A binder for this site on a bacterial HEPN domain-containing protein had to cover exposed hydrophobic side chains on helices, satisfy the backbone hydrogen-bonding groups along a strand edge, and accommodate the charged residues around them. All structures and binding outcomes described here came from computation, and none was measured.

Target sequence: MDENKAFAPFDLSKTQKFNKVTQRQEMSENFYKLAAIYYDVALHTLVNMNWMPVTLSNAAFSCELFLKALLYGFGIDFEKTHGLKDLFEKLPQNEQAYIAENIAIENRDKEFFLCLNEQNNAFMEYRYMCEAKAITGNPIFLLKFAHILKFVYQSLVKENSKSDKSEESSDTADQGGR

Starting binder, a 68-residue minibinder: MKVIVDFEKGVIMTKEEAEEILEFLKGLPKEYKEKLKAFHGKGLKKDTEKFLREYVGKDEEEIEEFLA

Co-folded model of the target and the binder:
């Protein structure tokens, strides 16, 4: 597997301003950092089937925290919710399209929205699964969703830093649209 | 994929679902795999062997190669 080709290039020339609302920048960064920790822990626990409930819960929460980090970074208001689909749908259309078209799941053009809908309440179901005899889950979708959300966040932060240094004003700065 | 987590019966999945999890793990960056091997040496080896043997259906030689 080529580790450097996880995702297709992200065209950031169409991206809305990111981390330009000062009071939301700190919140965005804090949510991202915690989301990344939950993601990493879920990856480490995945192989131990005895820990599957915790893997599912941590993966779902990682997705939620990454989504909220993005929304804070864009300055987009959202209700306090755990719904992954609900949060995803508040992202700008450019980011929604990129994620849906590039998530590394099989048959993503048909499967992404189905999986996202099925996992909309994932955090609540897995966090409180002790109230049920059994539950079902999709750890691979959750981990792949968290992964692309992390990538999108990192790409936005990196591009924002470059834009602030005025390298965007060179003759080739607008070539992202070609 | 619909992995079932049942407090009495444990984790239930098809062989195809277990293979999807294994392929996902194989696709992780090399640095992660090295940390995972060190983690296995800290007490998770038996659980990893159980996953490979019982869910994926690997034989003992294949299991040893994965854990090496």
């Amino acid at each position: 597997m080529d580790e450097n080709k996880a995702f297709a290039p992200f065209d950031l020339s169409k991206t809305q301003k990111f981390n330009k609302v000062t009071q939301r920048q700190e919140m965005s960064e804090n949510f991202y950092k915690l989301a990344a920790i939950y993601y990493d822990v879920a990856l480490h626990t995945l192989v131990n089937m005895n820990w599957m409930p915790v893997t599912l819960s941590n993966a779902a929460f990682s997705c939620e925290l990454f989504l909220k980090a993005l929304l804070y970074g864009f300055g987009i208001d959202f209700e306090k919710t755990h719904g992954l689909k609900d949060l995803f749908e508040k992202l700008p259309q450019n980011e929604q399209a990129y994620i849906a078209e590039n998530i590394a799941i099989e048959n993503r053009d048909k499967e992404f929205f189905l999986c996202l809908n099925e996992q909309n309440n994932a955090f609540m179901e897995y966090r409180y699964m002790c109230e049920a005899k059994a539950i079902t889950g999709n750890p691979i979708f959750l981990l792949k969703f968290a992964h692309i959300l992390k990538f999108v966040y990192q790409s936005l932060v990196k591009e924002n830093s470059k834009s602030d240094k005025s390298e965007e004003s060179s003759d080739t700065a607008d070539q992202g649209g070609r | 994929m619909k992995v079932i987590v049942d407090f009495e019966k444990g984790v239930i999945m098809t062989k195809e679902e277990a293979e999807e999890i294994l392929e996902f793990l194989k696709g992780l960056p090399k640095e992660y795999k090295e940390k995972l091997k060190a983690f296995h040496g800290k007490g998770l080896k038996k659980d990893t062997e159980k996953f490979l043997r019982e869910y994926v259906g690997k034989d003992e030689e294949e299991i040893e190669e994965f854990l090496a």

The binder's first strand paired with the target backbone at I135 and G137. Its first helix laid I21, F24 and L25 against a hydrophobic patch around target L46 and I140, while its second ran past target H44, V47, N48 and M49. Each candidate was made from, and compared with, the best design so far, called the reference.

The candidate E20Y/L36F was predicted to match the reference. Binder E20, in the first helix, had no stable contact, whereas tyrosine leaned on target I140 and hydrogen-bonded to K144. In the second helix, L36 had only grazed target H44, and phenylalanine reached V47. These new contacts brought no net benefit, and the starting design remained the reference.

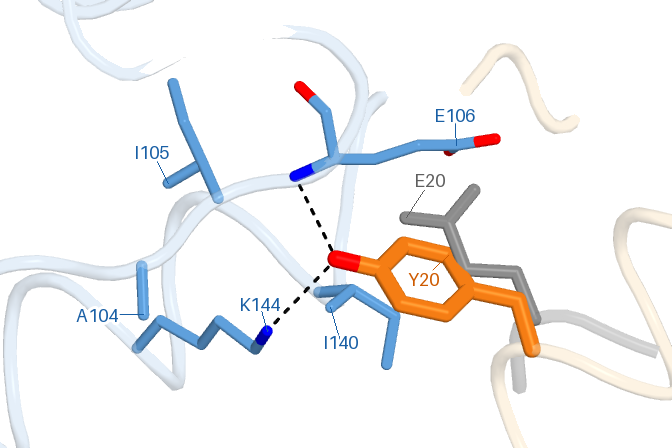
E20Y near target I140 and K144, with the old side chain in gray, the new one in orange and target residues in blue. Here and below, any dashes link polar atoms that lie close in one sampled model; the text counts only contacts that most of the models share.

V3T/M13F/L44V was expected to weaken binding and was set aside. Threonine in the binder's strand kept the backbone hydrogen bond to target G137, F13 added target M52 to the loop's contact with M49, and V44 still touched target W51. Binder M1, however, lost target N138 and P139. That loss, or a polar hydroxyl beside the nonpolar P139, may have mattered, but no replacement was tested alone.

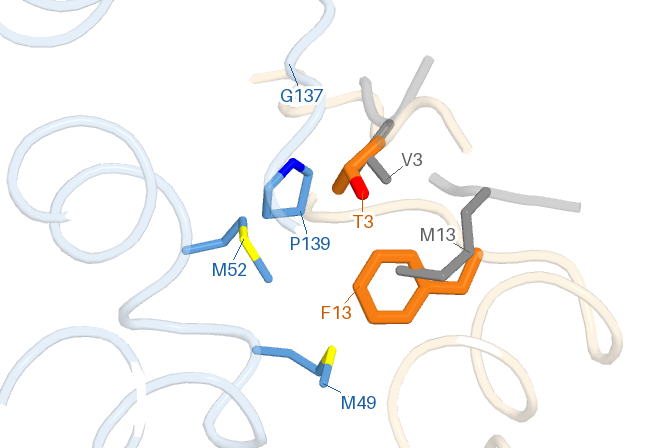
V3T and M13F with target M49, M52, G137 and P139.

With F24L/F51S, the model gave a looser binder than the reference, which stood. Binder F24 had spanned target L43, L46, I140, L143 and K144, but leucine reached only I140 and L143. In the second helix, serine traded the hydrophobic contacts of F51 with target V47 and M49 for contact with N48 and a hydrogen bond to the M49 backbone. Removing two aromatic rings plausibly left too much nonpolar surface uncovered.

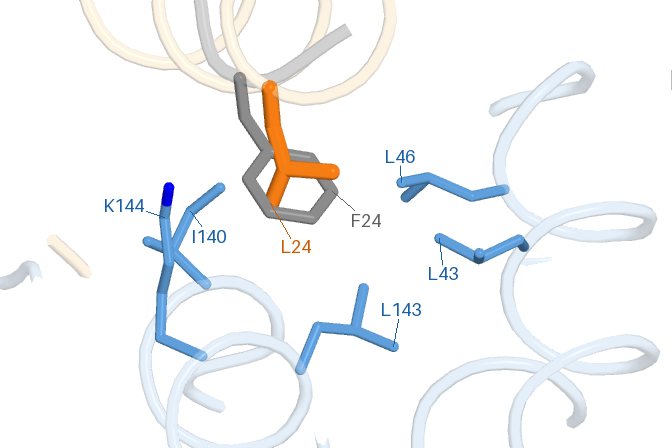
F24L with target L43, L46, I140, L143 and K144.

In terms of predicted binding, M1T was a step backward and was not kept. The binder's N-terminal methionine had rested against target N138, P139 and I140. Threonine retained only I140 of these side-chain contacts, although its backbone hydrogen-bonded to target D109 and N138. A short polar residue probably covered this patch less well, and hydrogen bonds near solvent often repay little because they replace bonds to water.

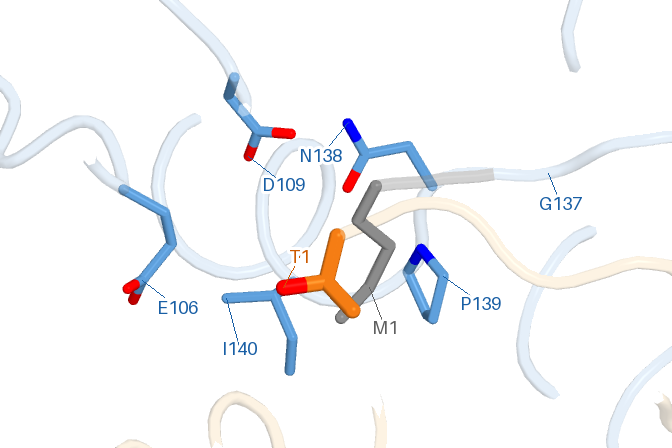
M1T with target D109, N138, P139 and I140.

L36Y/F39M/F51W, all in the second helix, came out as affinity-neutral in the prediction, leaving the reference unchanged. Y36 reached target V47, and M39 preserved the contact with target H44. W51 on the binder kept target V47 and M49, added N48 and hydrogen-bonded to the V47 backbone. Meanwhile binder D47 lost target N48, and binder L44 lost target W51, so gains and losses may have cancelled.

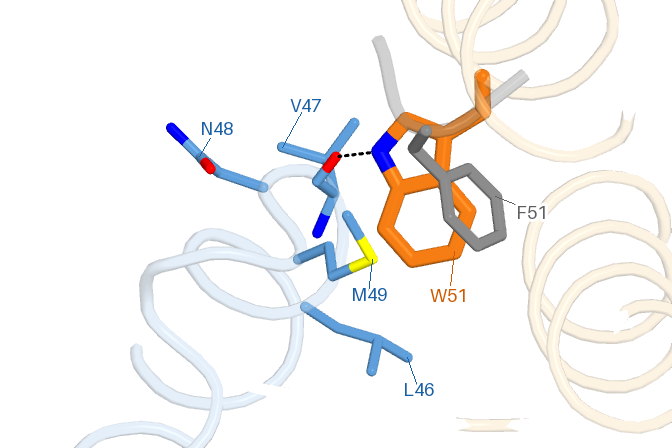
F51W with target L46, V47, N48 and M49.

Built from that same reference, M1F/D6N/F51L was modelled as the weaker binder and was dropped. Phenylalanine covered the same target residues as methionine had, and N6 in the strand still touched target A134. Leucine at binder position 51 held target M49 but lost V47, and binder L44 again lost target W51. Both serine and leucine at 51 had thus given up V47 in weaker candidates, suggesting a need for a large ring, though neither was tested alone.

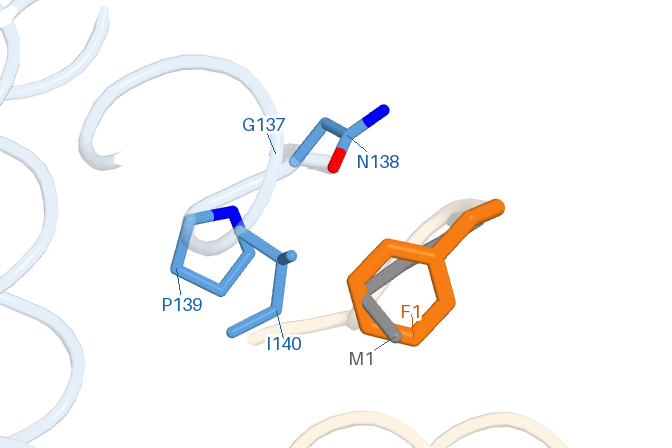
M1F with target G137, N138, P139 and I140.

The single replacement I4K was computed to be level with the reference and was not adopted. Binder I4 had only brushed target A134, I135 and T136, while lysine lay against T136. Neighboring side chains in a strand point to opposite faces, so position 4 presumably faced away from the hydrophobic surface engaged by binder V3 and V5 and could tolerate a charge.

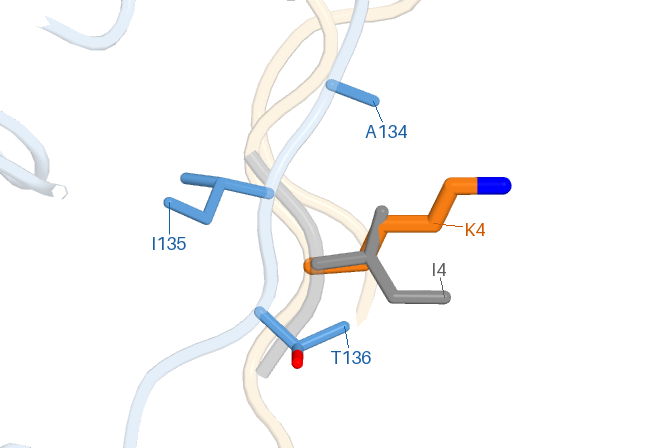
I4K with target A134, I135 and T136.

E8N was expected to leave binding as it was, and the reference stayed. Neither glutamate nor asparagine in this binder loop made a lasting contact with the target. A distant backbone hydrogen bond appeared between binder K30 and target D2, to no evident effect. The negative charge at position 8 seemed dispensable.

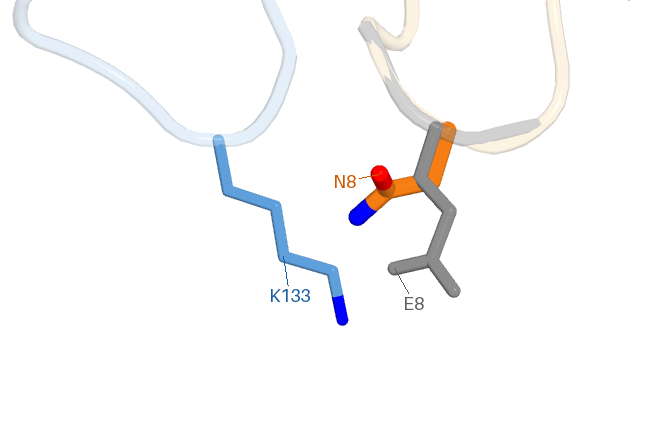
E8N near target K133.

When F24M was evaluated, the result was a predicted looser binder, so phenylalanine stayed. Like leucine earlier, methionine touched target I140 and L143 but lost L43, L46 and K144. Because this replacement stood alone, it gave more direct evidence about binder position 24. Hydrophobicity was apparently not enough, and the broad, rigid ring seemed necessary to bridge the two target helices.

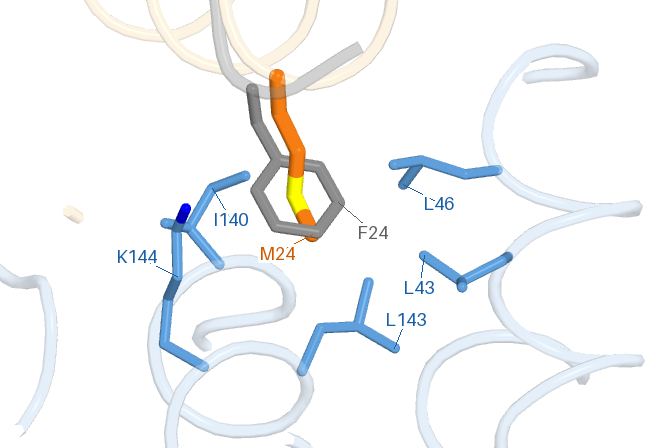
F24M with target L43, L46, I140, L143 and K144.

For predicted binding, I21R/T48N was a large step backward and was discarded. Binder I21 had sat against target L46 and I140, while binder T48 only skimmed target V47. The model could not place this candidate on the target with confidence, so its contacts were unknown. Forcing a charged arginine into a hydrophobic patch was the likelier cause, although the asparagine could not be excluded.

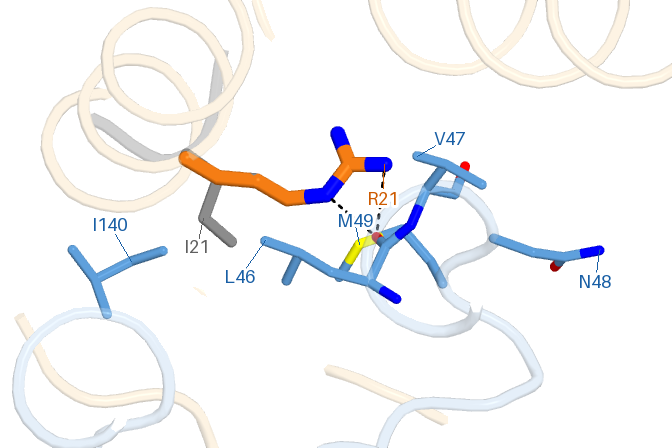
I21R with target L46, V47, N48, M49 and I140.

E20Y/K35R was predicted to be affinity-enhancing and became the reference. Y20 now lay against target R108 and I140, and binder E23 gained a salt bridge to R108. In the second helix, K35 had scarcely reached target H44, whereas arginine formed a salt bridge with target D40, a pairing well suited to its guanidinium group. E20Y had brought no gain alongside L36F, which hinted that R35 or the combination mattered, but neither replacement was isolated.

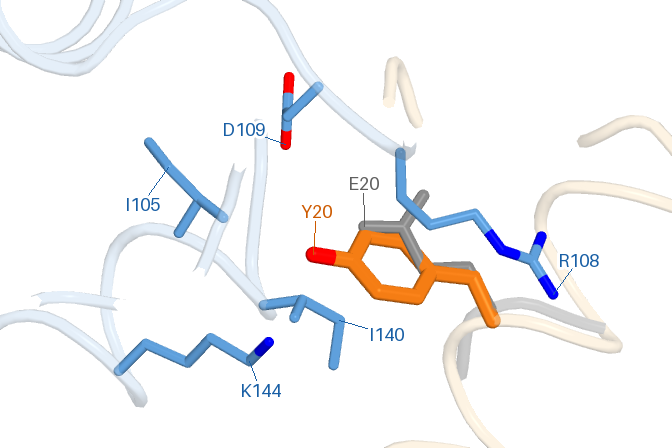
E20Y with target R108, D109, I140 and K144.

The F7R/L44E variant of this new reference was modelled as neither stronger nor weaker, and was not carried forward. Binder F7, in the loop after the strand, had covered target M129 and C130. Arginine instead lay along target K133 and hydrogen-bonded to the backbones of C130 and K133. E44 kept the contact with target W51 and added a hydrogen bond to N48. Polar contacts may have made up for the lost hydrophobic ones.

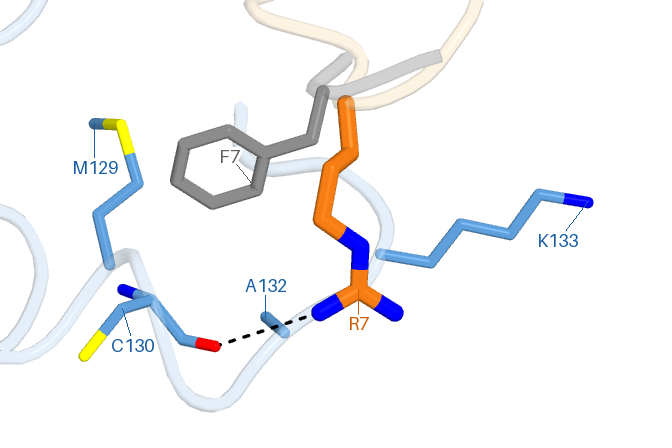
F7R with target M129, C130, A132 and K133.

H40Y outperformed the reference in the prediction and took its place. In the previous reference, binder H40 in the second helix had touched target V47 and hydrogen-bonded to the H44 backbone. Tyrosine contacted both H44 and V47 and hydrogen-bonded to the L43 backbone instead, while binder T48 settled against V47. The gain belonged to this lone replacement, probably because the longer aromatic side chain covered more of the target helix while still reaching a backbone partner.

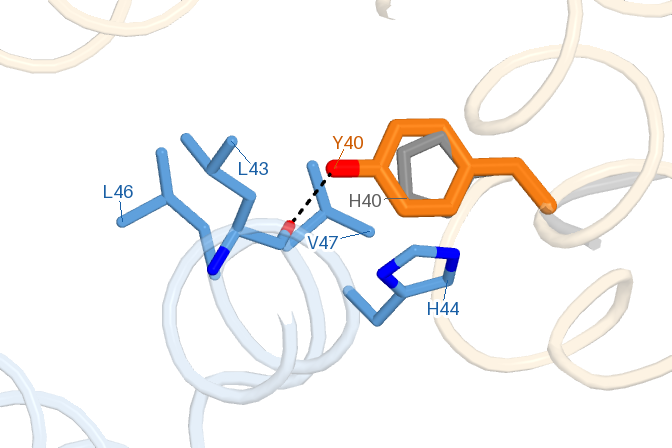
H40Y with target L43, H44, L46 and V47.

F7R/Y40K/L67F was expected to weaken binding greatly and was rejected. R7 behaved much as before, and position 67, in the binder's third helix, had no regular target contact with either residue. Lysine at 40 lost everything the tyrosine had held, and binder P29, L36 and F51 lost target H147, L43 and V47, respectively. Since F7R had been tolerated earlier, Y40K was the main suspect, though L67F might have disturbed the binder's own fold.

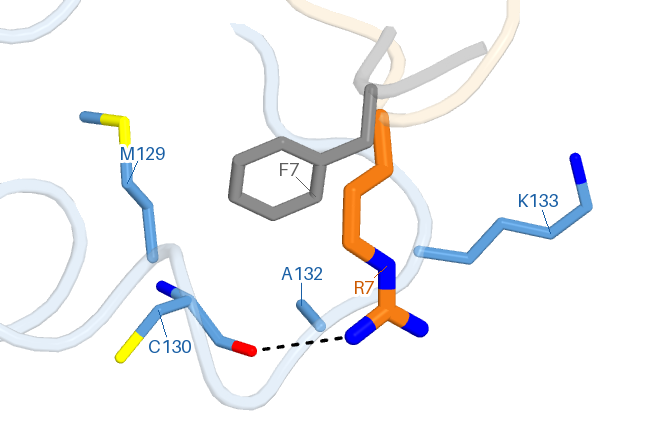
F7R beside target M129, C130, A132 and K133.

With F7R/K26L/K58L, the model gave a tighter binder, which became the reference. R7 kept the backbone hydrogen bond to target K133 and lay along that residue, giving up M129 and C130. Binder positions 26, in the first helix, and 58, in a loop, made no persistent target contact as lysine or leucine. The contacts did not explain the gain, and no one replacement could be credited.

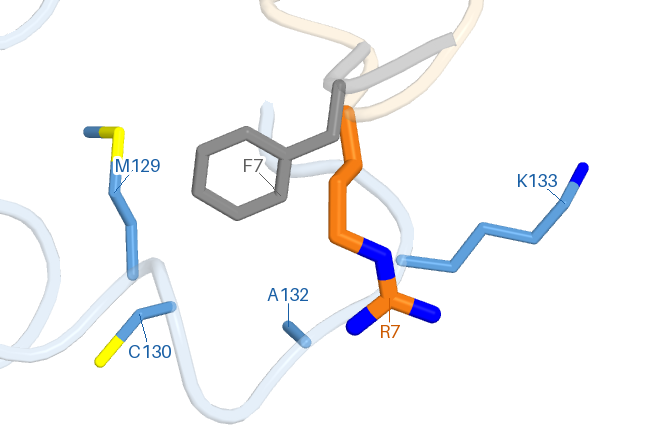
F7R and target residues M129, C130, A132 and K133.

That candidate was the best overall, carrying F7R/E20Y/K26L/K35R/H40Y/K58L. It was predicted to bind far better than the starting design, with a confidently modelled interface.

Final binder: MKVIVDREKGVIMTKEEAEYILEFLLGLPKEYKERLKAFYGKGLKKDTEKFLREYVGLDEEEIEEFLA

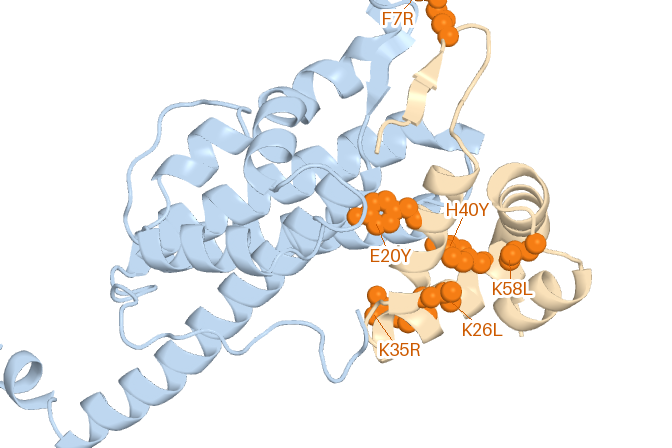
The whole final complex, with the target in pale blue, the binder in pale orange and side chains that differ from the start as orange spheres.

For this target, the predictions favored a hydrophobic center with aromatic rings in specific places. The best-supported choices were phenylalanine at binder position 24, spanning target L43, L46, I140 and L143, and tyrosine at 40, against target H44 and V47. Methionine was preferred to threonine at position 1. Combined replacements suggested, less firmly, a nonpolar residue at 21 and a large aromatic at 51 over target V47 and M49. The best design also kept backbone pairing through binder positions 3, 5 and 7.

Around that center, the predictions favored Y20 beside target R108 and I140 together with R35 opposite target D40, while binder positions 4, 7, 8 and 44 tolerated polar or charged side chains. They argued against giving up the ring at 24, and probably against shrinking 51 or placing a positive charge at 21 or 40. Extra hydrogen bonds alone were no reliable guide to better predicted binding.